# A nanobody on the helices of a DUF1476 protein

A tryptophan, with its broad aromatic ring, is the landmark of this largely helical site. It belongs to a DUF1476 domain-containing protein from an unclassified Bradyrhizobium, and the binder is a nanobody of 115 residues.

Target sequence: MTTFDKREEAFEKKFALEADLKFKAEARGNRLFALWAAEQLGLTGDAAVAYAKEQLAAVFAEGGETAVIRKITGDFAAKGLNFTPDNIRIRWREFFAEALAQLKTGG

Starting nanobody: EVQLVESGGGLVQAGESLRLSCAASGSISSYLLVGWYRQPPGKQREGVAAINGDDLTVYAESVKGRFAISKANAKNTVYLQMNSLRPEDTAVYYCKVQGFSLGYWGQGTQVTVSS

Folding the sequences together gives this model.
């Protein structure tokens, strides 16, 4: 394996590790975000679990960020919470950043 | 990237059962969604069942009571138990792993249910 091969391998390994970390950060961040959303709606216990299942159904139907943002925006509006889709998207990104920081420190 | 390998498809008669498996490469221990989708002949791909990292499940109405999704975390594998199969269940079944922004699809496995 040449010096060029070792550098290419190092870049590929770093990229793969970053993708894995991003995947884990998305999962943890989504869990934190879902708890926050349930809290804003005053949901606890079984009601919070039922709400998490509704979010899963939305991802199942539409996939990804758009489905979650649309659902949360509508649910908040129905409760009189005046969050815009952009406000909610910003909050989602904050939880992703927090999750990523936790994973980088071993948390 | 995550690689997904489906298995367990085949040709069966109506009323029989099949169990599909999807083995994921990599060490993803928590998913936003891991699930099964299918594409019937001449139709668009549709959702069948999904499970998340907390073992919450969702199902398409057409399969509730007949199909059951489960996972084995130690094996990074998700399963679809398909009971009481009908000809309309004939489709290519795809495994999917979905994070917030990233999603990966398997290559698909054919399920054919004859009457």

All structures and binding outcomes here come from computation, not measurement. Positions are numbered sequentially along each chain, without an antibody numbering scheme.

At the start, the binder's CDR3 loop places F100 against target W92, E26 and E65. Binder V2, V97, L102 and Y104 gather around target F23, while binder L33, Y37, A50 and V58 meet target F60. Each candidate is compared with the parent sequence, meaning the best design so far.

## The loops around target F23 and E26

The first candidate changes Y to F at position 31 and L to R at position 102. Predicted binding is about the same, so the parent stays. Binder position 31 gains contact with target F23, and binder D54 forms a salt bridge with target R31. However, binder positions 102 and 104 leave F23, and hydrogen bonds from CDR3 to target E26 disappear. Gains and losses may cancel.

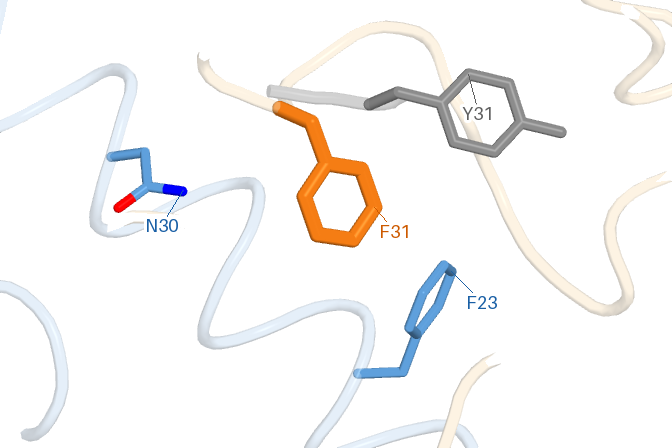
Y to F at position 31 near target F23 and N30, with the old side chain gray, the new one orange and target residues blue. Only one of the repeated predictions is pictured each time, with dashes for its possible hydrogen bonds; the description keeps to bonds found in a majority of the models.

For the variant with N to K at position 52 and F to Y at position 100, predicted binding deteriorates sharply. Binder N52 in CDR2 normally rests on target L56, and binder F100 on target W92. The variant yields no reliable bound structure, so there are no new contacts to explain the loss, and it is dropped.

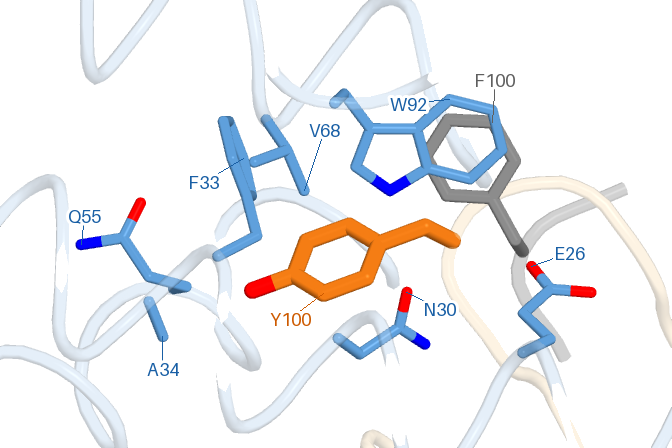
F to Y at position 100, with target residues including E26, F33, V68 and W92.

Next come G to N at position 26, I to T at position 51 and Y to F at position 104. According to the prediction, this variant binds better, and it becomes the parent. In CDR1, binder N26 hydrogen-bonds to target D20 and lies against target F23, where glycine made no lasting contact. An amide suits this border between an acid and a ring, making it a plausible contributor. Binder T51 only grazes target L56, and binder F104 stays on F23.

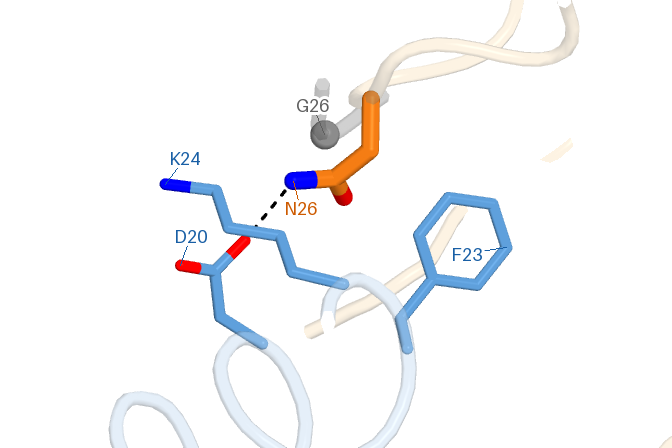
G to N at position 26 beside target D20, F23 and K24, with the old binder laid onto the new pose.

Let's talk about S to G at position 30 with Y to F at position 31. The pair is predicted to help binding and is carried forward. In the current parent, binder Y31 already lies on target F23, E26 and A27; phenylalanine keeps that packing but gives up a hydrogen bond to the F23 backbone. Binder position 30 trades contact with target A27 for a backbone hydrogen bond to target N30, perhaps because glycine lets the loop settle closer.

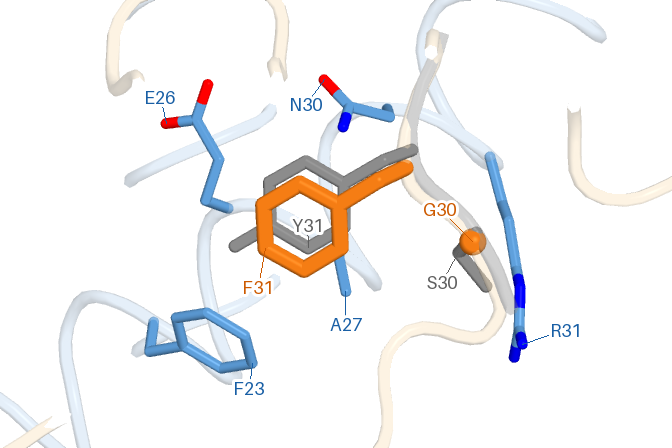
S to G at position 30 and Y to F at position 31, with target F23, E26, A27, N30 and R31.

Changing L to R at position 102 and F to Y at position 104 seems to help in the model, and both mutations are kept. Binder L102 by now lies against target E26. Arginine retains the backbone hydrogen bond there, adds a salt bridge and reaches target F96, while the restored binder Y104 stays on target F23. The first candidate's arginine found no steady partner, which suggests that its value depends on the surrounding loops.

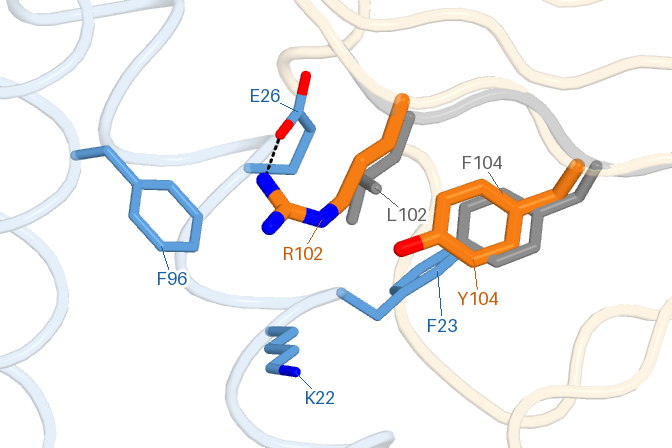
L to R at position 102 and F to Y at position 104, with target K22, F23, E26 and F96.

## CDR2 and the stretch from target V49 to G64

The combination of S to T at position 29, T to M at position 51 and L to G at position 56 is computed to enhance affinity, and it becomes the parent. Binder position 29 loses a backbone hydrogen bond to target R31, and binder M51 still only skims target L56. Removing the binder's leucine gives up packing on target V49, A52 and K53, but binder N52 now bonds to the A52 backbone and binder D54 reaches V49. Glycine may let CDR2 reseat itself, although no mutation is tested alone.

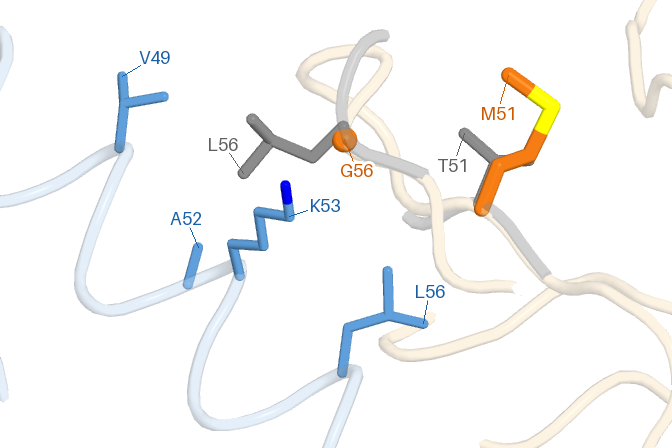
L to G at position 56 and T to M at position 51, with target V49, A52, K53 and L56.

After Q to L at position 98 and Y to F at position 104, predicted binding is greatly reduced, and the parent stays. Binder L98 extends the glutamine's contact with target V59 to G63 and G64, and binder F104 remains on target F23. Meanwhile binder F100 loses target I88, and binder S101 switches its side-chain hydrogen bond from target E65 to E26. Since F104 has appeared in earlier parents, suspicion falls on the leucine, which may displace CDR3.

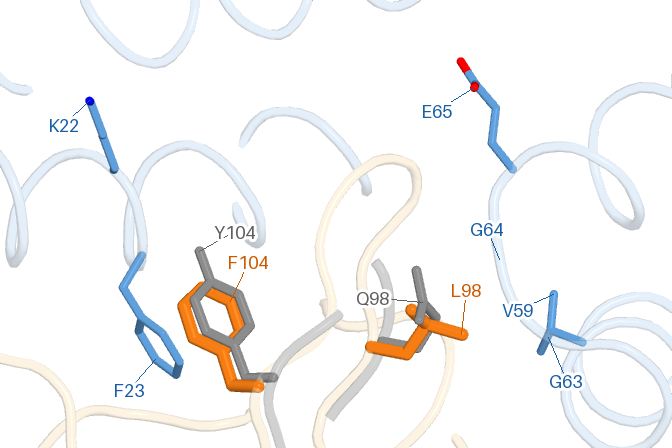
Q to L at position 98 and Y to F at position 104, with target residues including F23, V59, G63 and G64.

For the variant with N to S at position 52 and Q to K at position 98, the model says binding probably deteriorates, so neither is kept. Binder S52 still touches target L56 but lacks the bond to the target A52 backbone, perhaps being too short. Binder position 98 moves from target V59 to G64, and binder E1 loses its backbone bond to target A16.

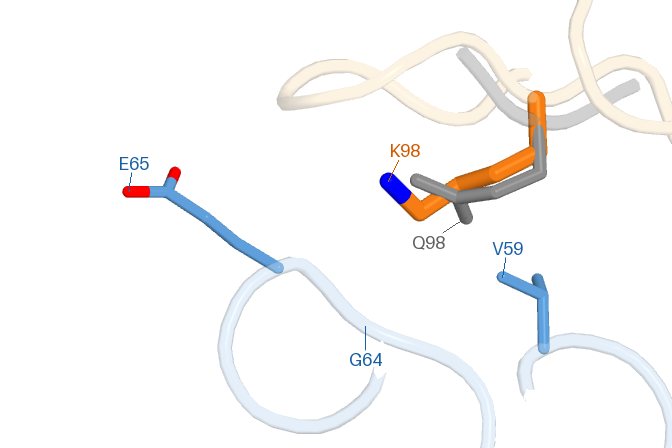
Q to K at position 98, with target V59, G64 and E65.

## The face of target F23 and the patch beside W92

Now take G to L at position 30, V to I at position 97 and Y to T at position 104. According to the prediction, this variant binds worse than the parent and is set aside. Binder L30 leans on target A27 and R31 but loses the backbone bond to target N30. Binder I97 and T104 both keep only faint contact with target F23. Threonine offers much less surface than a ring, so poorer coverage of F23 may contribute.

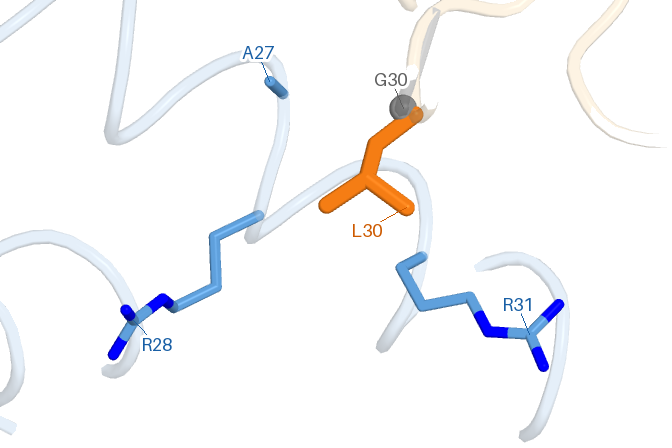
G to L at position 30, with target A27, R28 and R31.

Let's talk about G to L at position 56 with F to I at position 100. The pair is predicted to hurt binding and is not kept. The binder's restored leucine regains target V49, A52 and K53. In the parent, binder F100 spans target F33, E65, V68, I69, I88 and W92. Isoleucine adds contact with target N30 but loses E65, I69 and I88, so it probably fills this mostly hydrophobic patch less well.

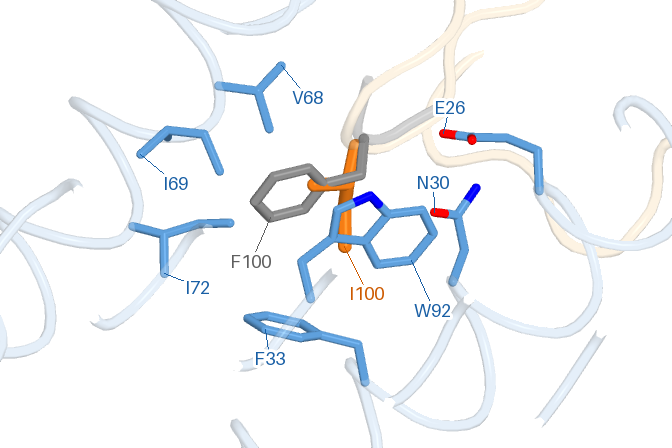
F to I at position 100, with target residues including F33, V68, I69 and W92.

Changing V to P at position 97 and F to I at position 100 seems to hurt badly in the model, and the parent stands. No trustworthy complex emerges, so contacts cannot explain the result. Proline replaces a binder valine that rests on target F23, and its constrained backbone could distort the base of CDR3.

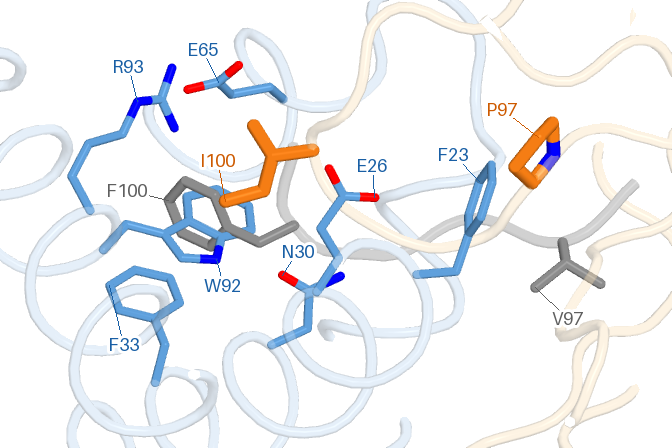
V to P at position 97 and F to I at position 100, with target residues including F23, F33 and W92.

## CDR1 and its neighbours along the target helices

The combination of N to A at position 26, L to A at position 33 and Q to F at position 98 is computed to reduce affinity severely, and it is discarded. Binder A26 keeps target F23 but loses K24 and the hydrogen bond to D20. Binder A33 hardly reaches target L56, whereas leucine covers L56, V59 and F60. Binder F98 stays on target V59. The two alanines plausibly strip away both polar and hydrophobic support.

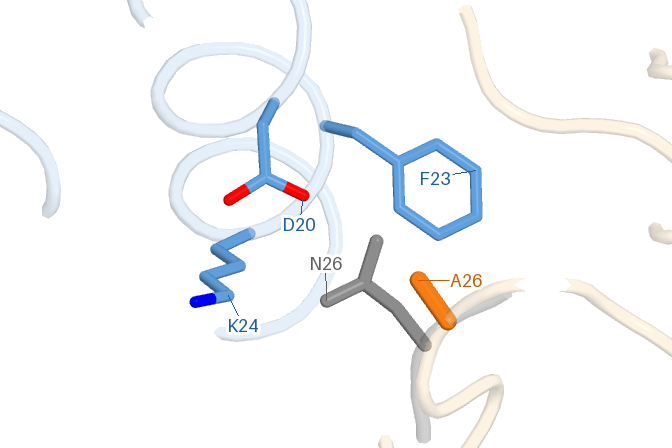
N to A at position 26, with target D20, F23 and K24.

After N to L at position 26, L to F at position 33 and R to I at position 102, predicted binding is reduced, leaving the parent in place. Binder F33 touches the same target residues as leucine. Binder L26 lies against target D20 without a hydrogen bond, and binder I102 gives up target F96 and the salt bridge to E26. Escaping the arginine's like-charge neighbour, target K22, apparently does not compensate.

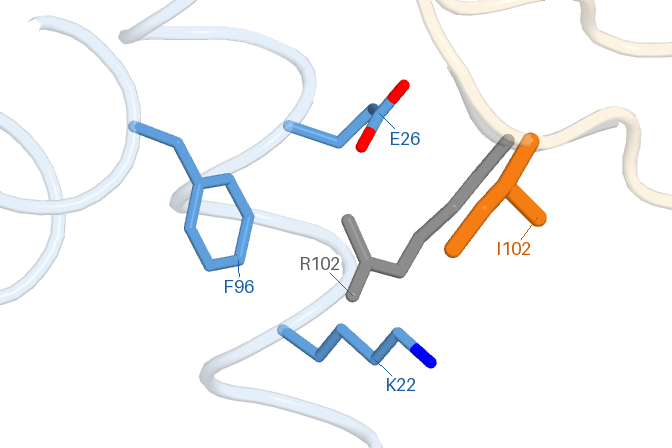
R to I at position 102, with target K22, E26 and F96.

For the variant with G to L at position 30, T to P at position 57 and Y to W at position 104, modelled binding probably deteriorates, and it is dropped. Binder L30 meets target A27 and R31, this time keeping the bond to N30, while binder P57 remains peripheral. Binder W104 spreads over target K22, F23 and E26, but binder E1 loses its bond to target A16 and binder V2 leaves A19 and F23. The larger ring may crowd the binder's N-terminus.

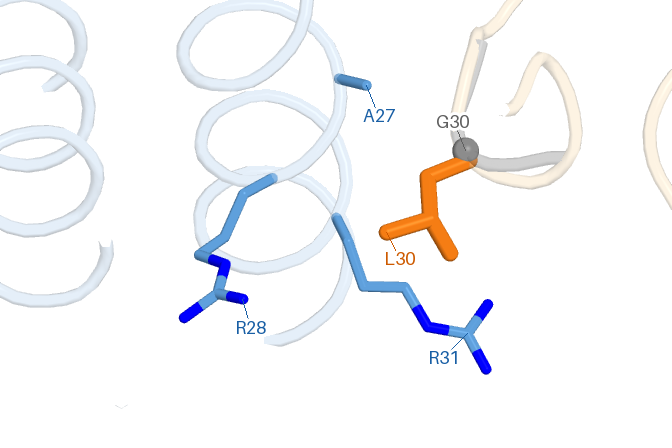
G to L at position 30, with target A27, R28 and R31.

## Target E65 and the rim of the site

Consider D to V at position 54 and S to N at position 101. According to the prediction, this variant binds far worse, so the parent stays. Binder position 54 leaves target V49 and only brushes A52. Binder N101 keeps target W92 and the backbone bond to E26, but loses the hydrogen bond to E65. Serine's short hydroxyl may fit here in a way the longer amide cannot.

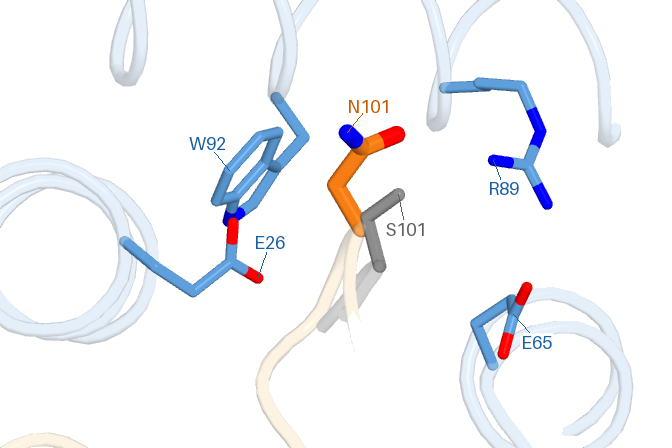
S to N at position 101, with target E26, E65, R89 and W92.

Let's talk about T to S at position 29 with T to L at position 57. Predicted binding barely changes, and the parent is retained. Binder position 29 shifts a glancing contact from target R31 to A27, and binder position 57 still just grazes target K53 and L56. Both appear to be tolerant rim positions. Binder E1 also loses its bond to target A16, so that loss alone is unlikely to explain the earlier declines.

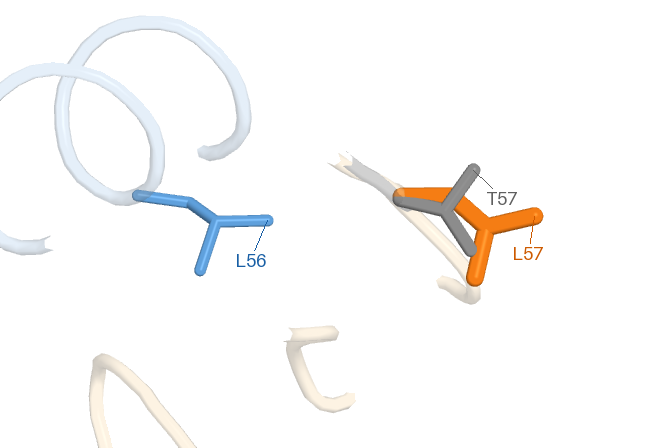
T to L at position 57, beside target L56.

Changing L to F at position 32 and S to F at position 101 seems to hurt greatly in the model, and neither is kept. Binder F32 retains the leucine's contacts with target N30 and V68. Binder F101 lies on target R89 and W92 but loses the hydrogen bonds to E26 and E65, and binder G30 loses its bond to target N30. Added aromatic bulk apparently cannot replace these polar links.

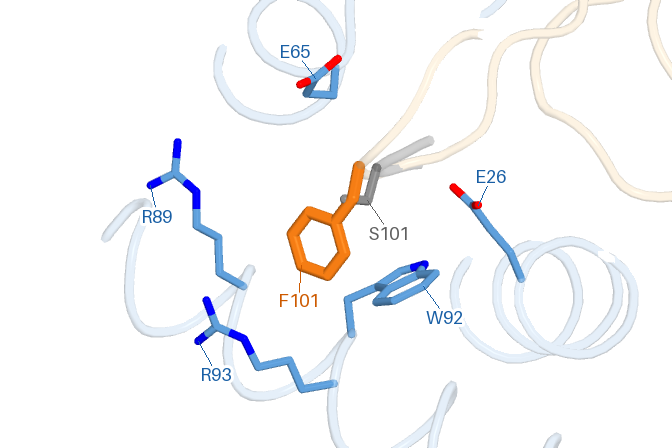
S to F at position 101, with target E26, E65, R89, W92 and R93.

## What this target wants from a binder

The best design is the parent established by the mutations at positions 29, 51 and 56. It is predicted to bind far better than the starting nanobody, with a confidently modelled interface.

Final nanobody: EVQLVESGGGLVQAGESLRLSCAASNSITGFLLVGWYRQPPGKQREGVAAMNGDDGTVYAESVKGRFAISKANAKNTVYLQMNSLRPEDTAVYYCKVQGFSRGYWGQGTQVTVSS

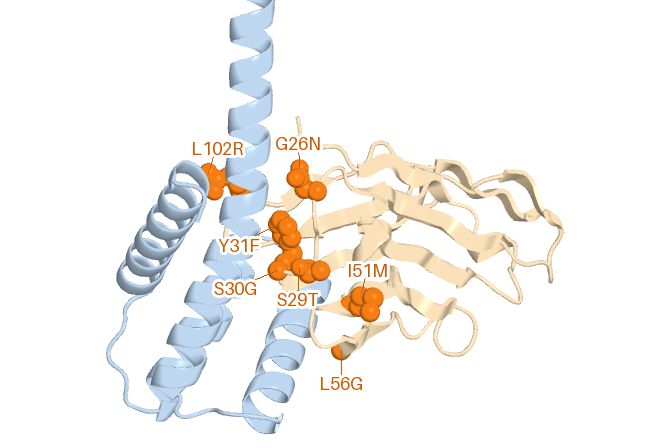
The whole final complex, with the target pale blue, the binder pale orange and side chains that differ from the start as orange spheres.

The predictions favor hydrophobic coverage of three target regions. Binder F100 fills the patch beside target W92. Binder V2, F31, V97 and Y104 surround target F23. Binder L33, A50 and V58 meet the surface around target L56 and F60.

They also favor well-placed polar partners: binder N26 for target D20, R102 for target E26, S101 for target E65, and N52 for the target A52 backbone. Glycines at binder positions 30 and 56 may help the loops make their hydrogen bonds, while positions 29 and 57 appear to allow some variation.

Because the mutations come in groups, the warnings are inferences. The predictions discourage replacing binder Q98 or F100, enlarging G30 or S101, shrinking L33, placing proline at position 97, or exchanging the polar side chains at positions 26 and 102 for hydrophobic ones.